# Side-chain replacements in a nanobody against a DUF1330 domain-containing protein

The target is a DUF1330 domain-containing protein from Citrobacter sp. C1.

Target sequence: MFKKNLLVVLTACTLIFTSAAPAHSVEVTSHAYVIANYDIKDPTIYQKYKDVAGPLVQKYNGKVTVFNESVKAKEGRPHSLFAIAEFPSIEYAERFYNSPEYTAVKKLRVASTDGWVIITKGN

Starting nanobody, numbered sequentially along the chain: QVQLVESGGGLVQAGGSLRLSCAASGSISRFNIVGWYRQAPGKQRELVAAIIGEGIYTYADSVKGRFTLSRDNAKNTVYLQMNSLKPEDTAVYYCNVLSRRDYWGQGTQVTVSS

All structures here are computed, as is every judgement that a replacement strengthens, weakens or preserves binding; none is measured.

## T58F

The T58F mutant ranks worse than the starting design. Thr58, in the binder's CDR2, rests against target Ala104, whereas phenylalanine only grazes target Pro100. Binder Ile52 shifts from target Glu101 to Ala104, and binder Asn96 loses its hydrogen bond to target Lys59. The ring may be too bulky to fit without disturbing the rest of the interface. The starting design remains the incumbent.

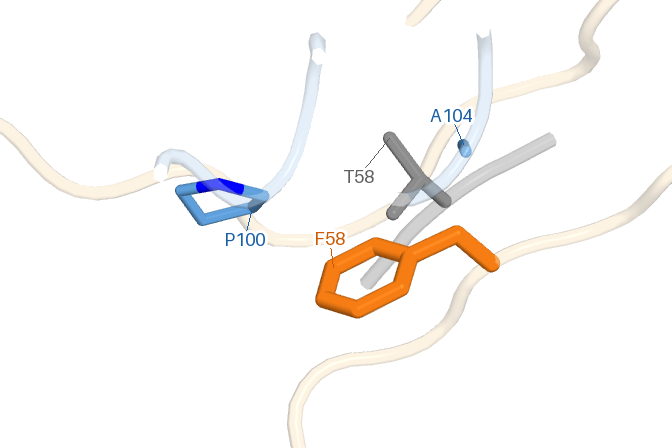
T58F beside target Pro100 and Ala104, with the old side chain in gray, the new one in orange and target residues in blue. In every panel, a dashed line is a polar contact in that particular model; the text goes by what most predictions agree on, which may be fewer bonds.

## I52F/S99M

Together, I52F and S99M underperform badly in silico. In the incumbent, Ile52 of CDR2 lies against target Val52, Glu101 and Val105, while Ser99 of CDR3 just brushes target Pro55. The mutant cannot be placed reliably on the target. Crowding by the phenylalanine is plausible, but its effect cannot be separated from that of the methionine.

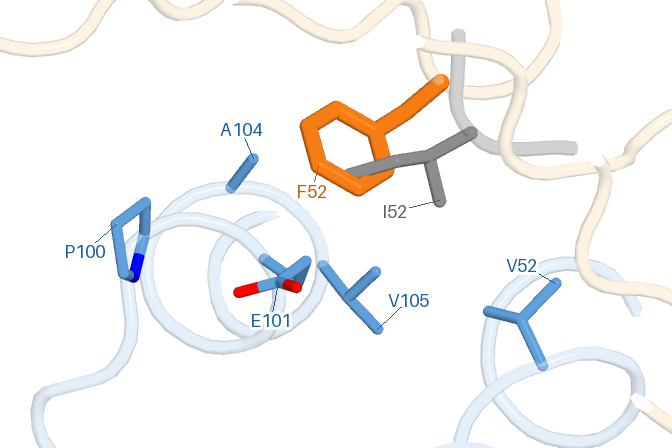
The I52F replacement with target Val52, Pro100, Glu101, Ala104 and Val105.

## I52G

I52G is predicted to be very harmful. Glycine removes the side chain that spans target Val52, Glu101 and Val105, and no dependable binding orientation emerges. Because this replacement stands alone, it identifies binder position 52 as important, probably for covering the nonpolar surface of the two valines.

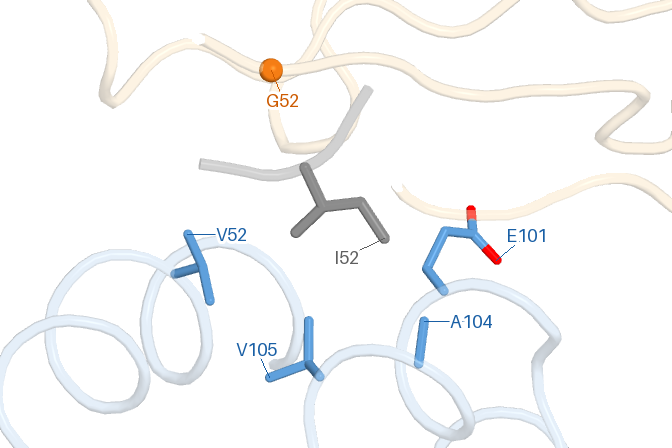
I52G superimposed on the incumbent's pose, with target Val52, Glu101, Ala104 and Val105.

## N96R

With N96R, the modelled interaction gets much weaker. Asn96, in the binder's CDR3, hydrogen-bonds to target Lys59, but the mutant has no well-defined position on the target. An asparagine amide can accept a hydrogen bond from lysine. Arginine cannot, and its long, positively charged side chain would be expected to repel that lysine.

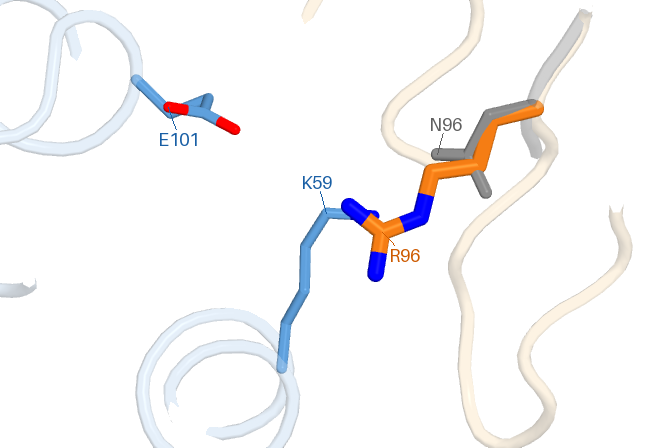
N96R overlaid on the incumbent's pose, near target Lys59 and Glu101.

## G53K

G53K leaves the ranking essentially unchanged. Gly53 of CDR2 has only a marginal contact with target Val52, and lysine finds no lasting partner. Binder Ile33 picks up target Val52 and binder Glu54 reaches target Lys48, while binder Ile52 trades target Val52 and Glu101 for Ala104. These gains and losses may cancel, and the incumbent is kept.

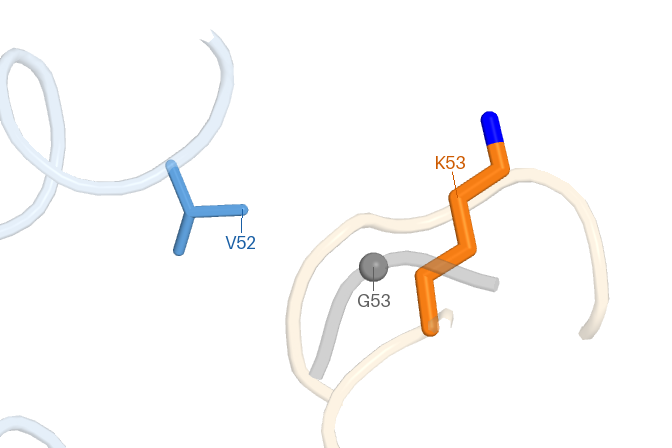
G53K shown with target Val52.

## S99T

S99T is predicted to be harmless, though it offers no advantage. Like serine, threonine at this CDR3 position scarcely reaches target Pro55, so its extra methyl group seems to have little to do. Binder Ile33 gains a contact with target Glu101, without evident benefit. The replacement is not carried forward.

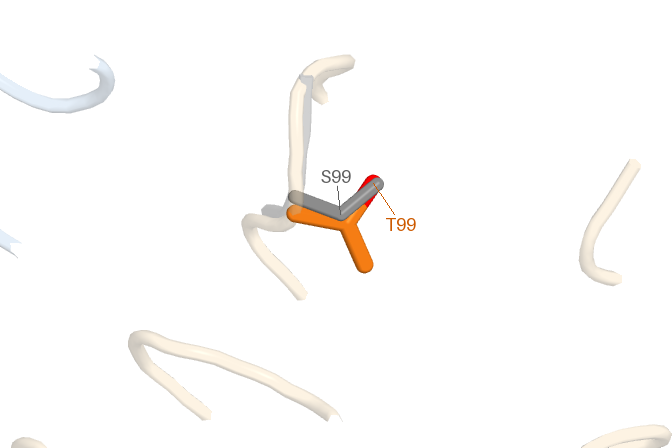
S99T, with no target residue close enough to be drawn.

## N32D/S99A

The N32D/S99A mutant is predicted to bind far more weakly. Asn32, in CDR1, lies against target Val52 and hydrogen-bonds to the backbone of target Asp51, whereas binder Ser99 is peripheral. The modelled placement becomes unreliable. Aspartate lacks the amide's hydrogen-bond donor and would bring a negative charge close to target Asp51, making N32D the likelier cause, although neither replacement is tested alone.

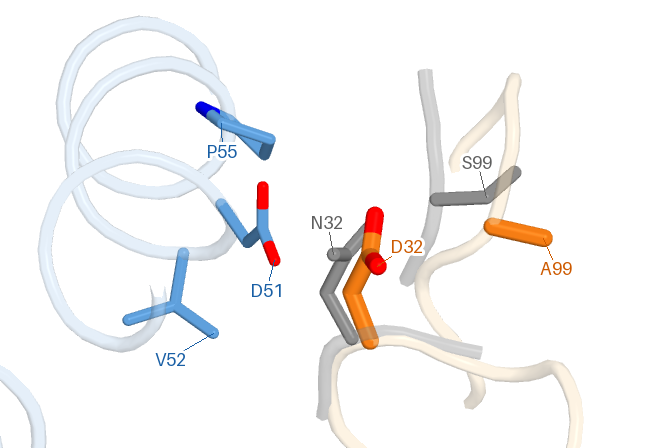
N32D/S99A laid over the incumbent's pose, with target Asp51, Val52 and Pro55.

## I52S

I52S ranks far below the incumbent. The contacts of binder Ile52 with target Val52, Glu101 and Val105 give way to an uncertain arrangement of the two proteins. Serine is short and polar, and like glycine it presumably cannot supply the hydrophobic bulk this patch needs.

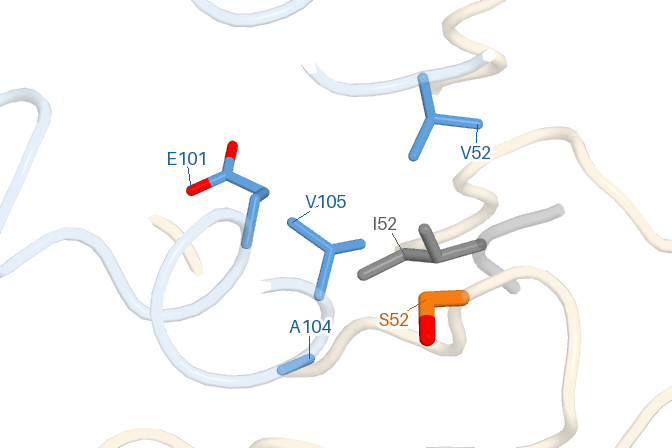
I52S with target Val52, Glu101, Ala104 and Val105.

## E54Q

The modelled interaction is about as strong with E54Q as without it. Neither glutamate nor glutamine at this CDR2 position holds a persistent contact with the target. The negative charge therefore appears dispensable, even with target Lys48 nearby, and the incumbent stands.

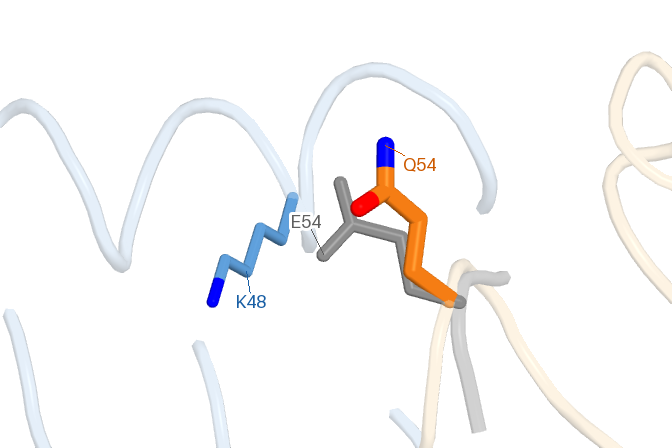
E54Q shown with target Lys48.

## I52P

For I52P, the prediction is a severe loss of binding. No convincing complex replaces the one in which binder Ile52 meets target Val52, Glu101 and Val105. Proline is nonpolar, but its ring has little reach and constrains the backbone. Together with the earlier mutants, this suggests that shape matters here as well as hydrophobicity.

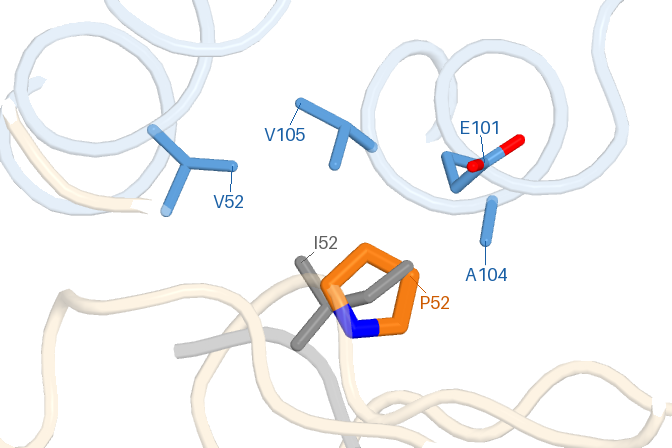
I52P with target Val52, Glu101, Ala104 and Val105.

## G53L

G53L outperforms the incumbent in silico. Where the binder's glycine only skims target Val52, leucine settles against both Val52 and Lys48. Binder Ile33 also gains target Val52, although binder Leu98 loses target Lys59. Leucine probably extends the nonpolar interface over the valine and the hydrocarbon stem of Lys48, whose charge could explain why lysine at position 53 finds no hold. This mutant becomes the incumbent.

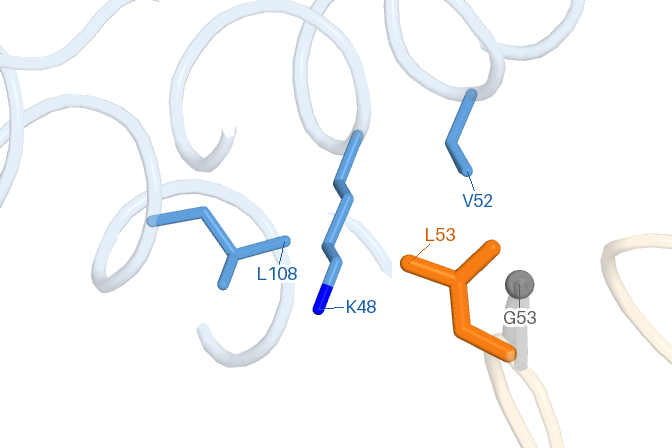
G53L with target Lys48, Val52 and Leu108.

## L53I/L98F

Combining L53I with L98F gives a much worse ranking. In the incumbent, binder Leu53 contacts target Lys48 and Val52, and Leu98 of CDR3 contacts target Pro55 and Leu56. The mutant docks differently, with its Ile53 on target Ala104 and its Phe98 on target Ile45 and Lys48. Both replacements preserve hydrophobicity, so altered shape is the likely problem, but this pair alone cannot show which is responsible.

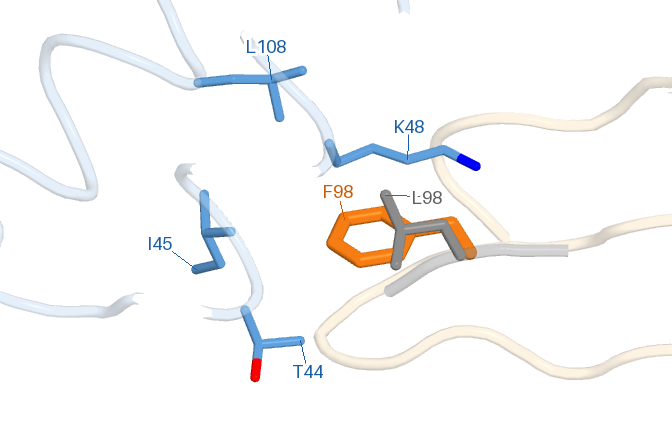
L98F with the earlier binder superimposed on the new pose, beside target Thr44, Ile45, Lys48 and Leu108.

## T58S/N96S

T58S/N96S is predicted to do considerable harm. In the incumbent, binder Thr58 only lightly touches target Pro100 and Ala104, while binder Asn96 hydrogen-bonds to target Lys59. With both serines, the binder's position is unresolved. Serine may be too short to reach the lysine from position 96, which would agree with the sensitivity seen for N96R, but T58S could also contribute.

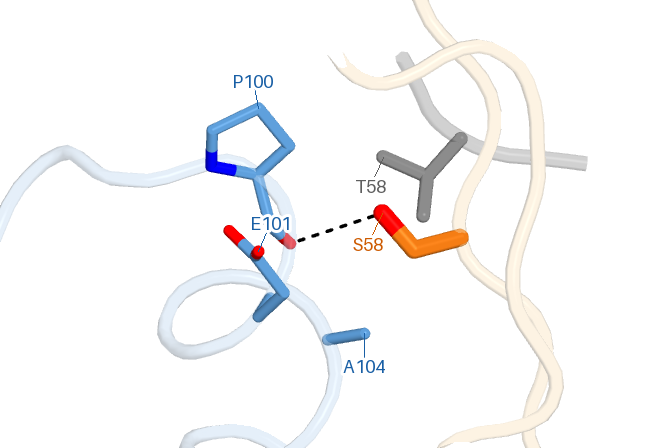
The T58S replacement with target Pro100, Glu101 and Ala104.

## L98F

On its own, L98F greatly weakens the modelled interaction. Binder Leu98 fits against target Pro55 and Leu56, whereas the phenylalanine mutant yields no trustworthy complex. This nonpolar site seems to suit a branched aliphatic chain better than a larger, rigid ring. L98F could thus account for the L53I/L98F result, leaving the effect of L53I unknown.

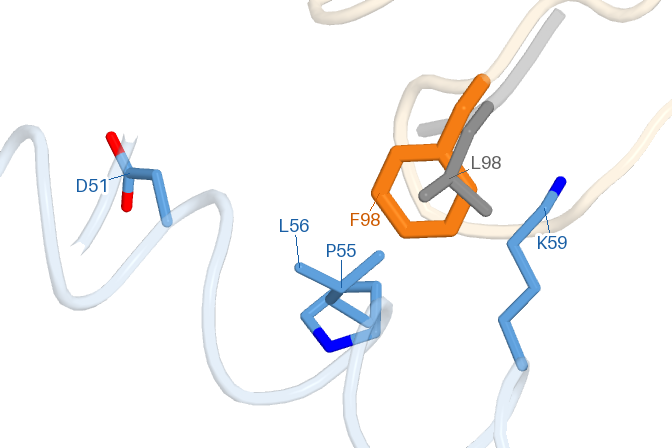
L98F placed on the incumbent's pose, with target Asp51, Pro55, Leu56 and Lys59.

## I33L/S99G

The I33L/S99G mutant is predicted to bind more tightly than the incumbent. In CDR1, Ile33 contacts target Val52, while its leucine substitute lies against target Glu101. Binder Gly99, like the serine before it, hardly reaches target Pro55, and binder Ile52 loses target Val105. The leucine may fit better, or glycine may relax the CDR3 loop, but the contacts do not settle the question. Both replacements pass into the new incumbent.

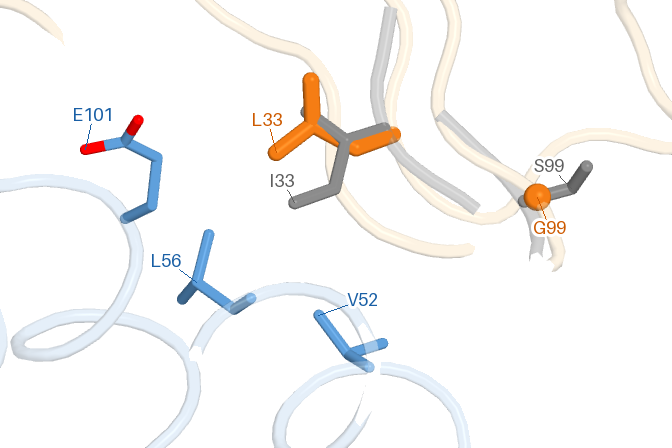
I33L/S99G with target Val52, Leu56 and Glu101.

## G55D

G55D is predicted to be helpful, and it is retained. Neither glycine nor aspartate at this CDR2 position makes a stable contact with the target, so the contacts leave the gain unexplained. An effect on loop conformation or on longer-range electrostatics is possible.

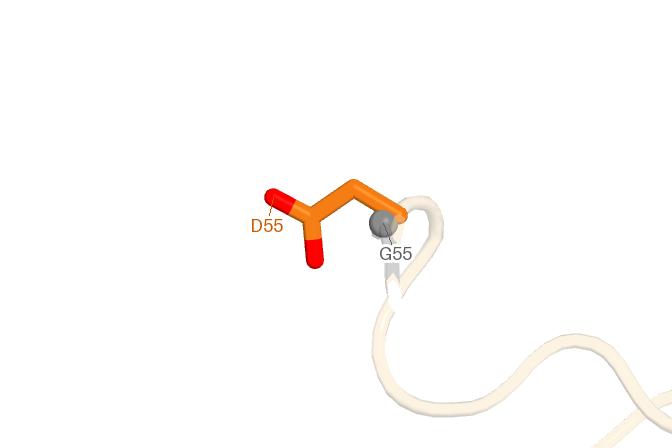
G55D, with no target residue near enough to appear.

## The resulting design

The best design overall carries I33L/G53L/G55D/S99G. It ranks far better than the starting nanobody, and its interface is predicted with confidence.

Final sequence: QVQLVESGGGLVQAGGSLRLSCAASGSISRFNLVGWYRQAPGKQRELVAAIILEDIYTYADSVKGRFTLSRDNAKNTVYLQMNSLKPEDTAVYYCNVLGRRDYWGQGTQVTVSS

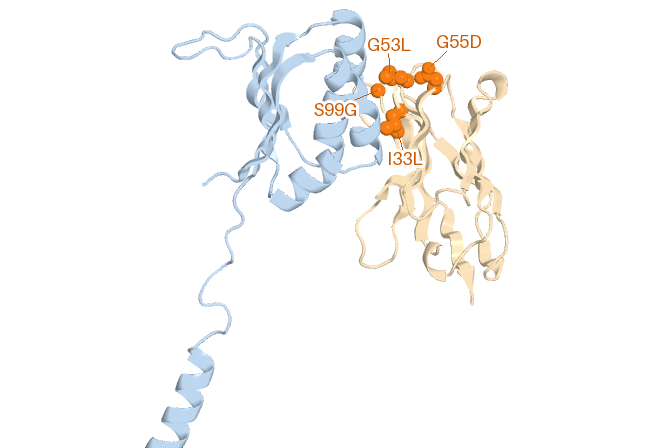
The whole final complex, with the target in pale blue, the binder in pale orange and the side chains that differ from the start as orange spheres.

## What the predictions favor against this target

The predictions favor aliphatic side chains of well-matched size on the target's helical surface. Binder Ile52 meets target Val52 and Glu101, binder Leu53 covers target Lys48 and Val52, and binder Leu98 rests on target Pro55 and Leu56. Binder Asn32 and Leu33 add contacts with target Val52 and Glu101, respectively.

Target Lys59 is the polar focus and appears to suit hydrogen-bond acceptors and negative charge. It forms a hydrogen bond with binder Asn96 and a salt bridge with binder Asp102, and is flanked by framework Tyr37 and Trp104. Binder Tyr37 also hydrogen-bonds to target Glu101, and binder Thr58 to the backbone of target Pro100. Further framework contacts, none tested by replacement, join Leu47 to target Pro100 and Glu101, and Gln44 and the Arg45 backbone to target Arg95.

In the binder, the predictions argue against glycine, serine or proline at 52, phenylalanine at 58 or 98, and arginine at 96. Phenylalanine at 52, aspartate at 32 and serine at 96 are suspect, but appear only in double mutants. Away from the main contacts, glutamine at 54 and threonine at 99 are tolerated, aspartate is favored at 55, and glycine at 99 is supported only in combination with Leu33.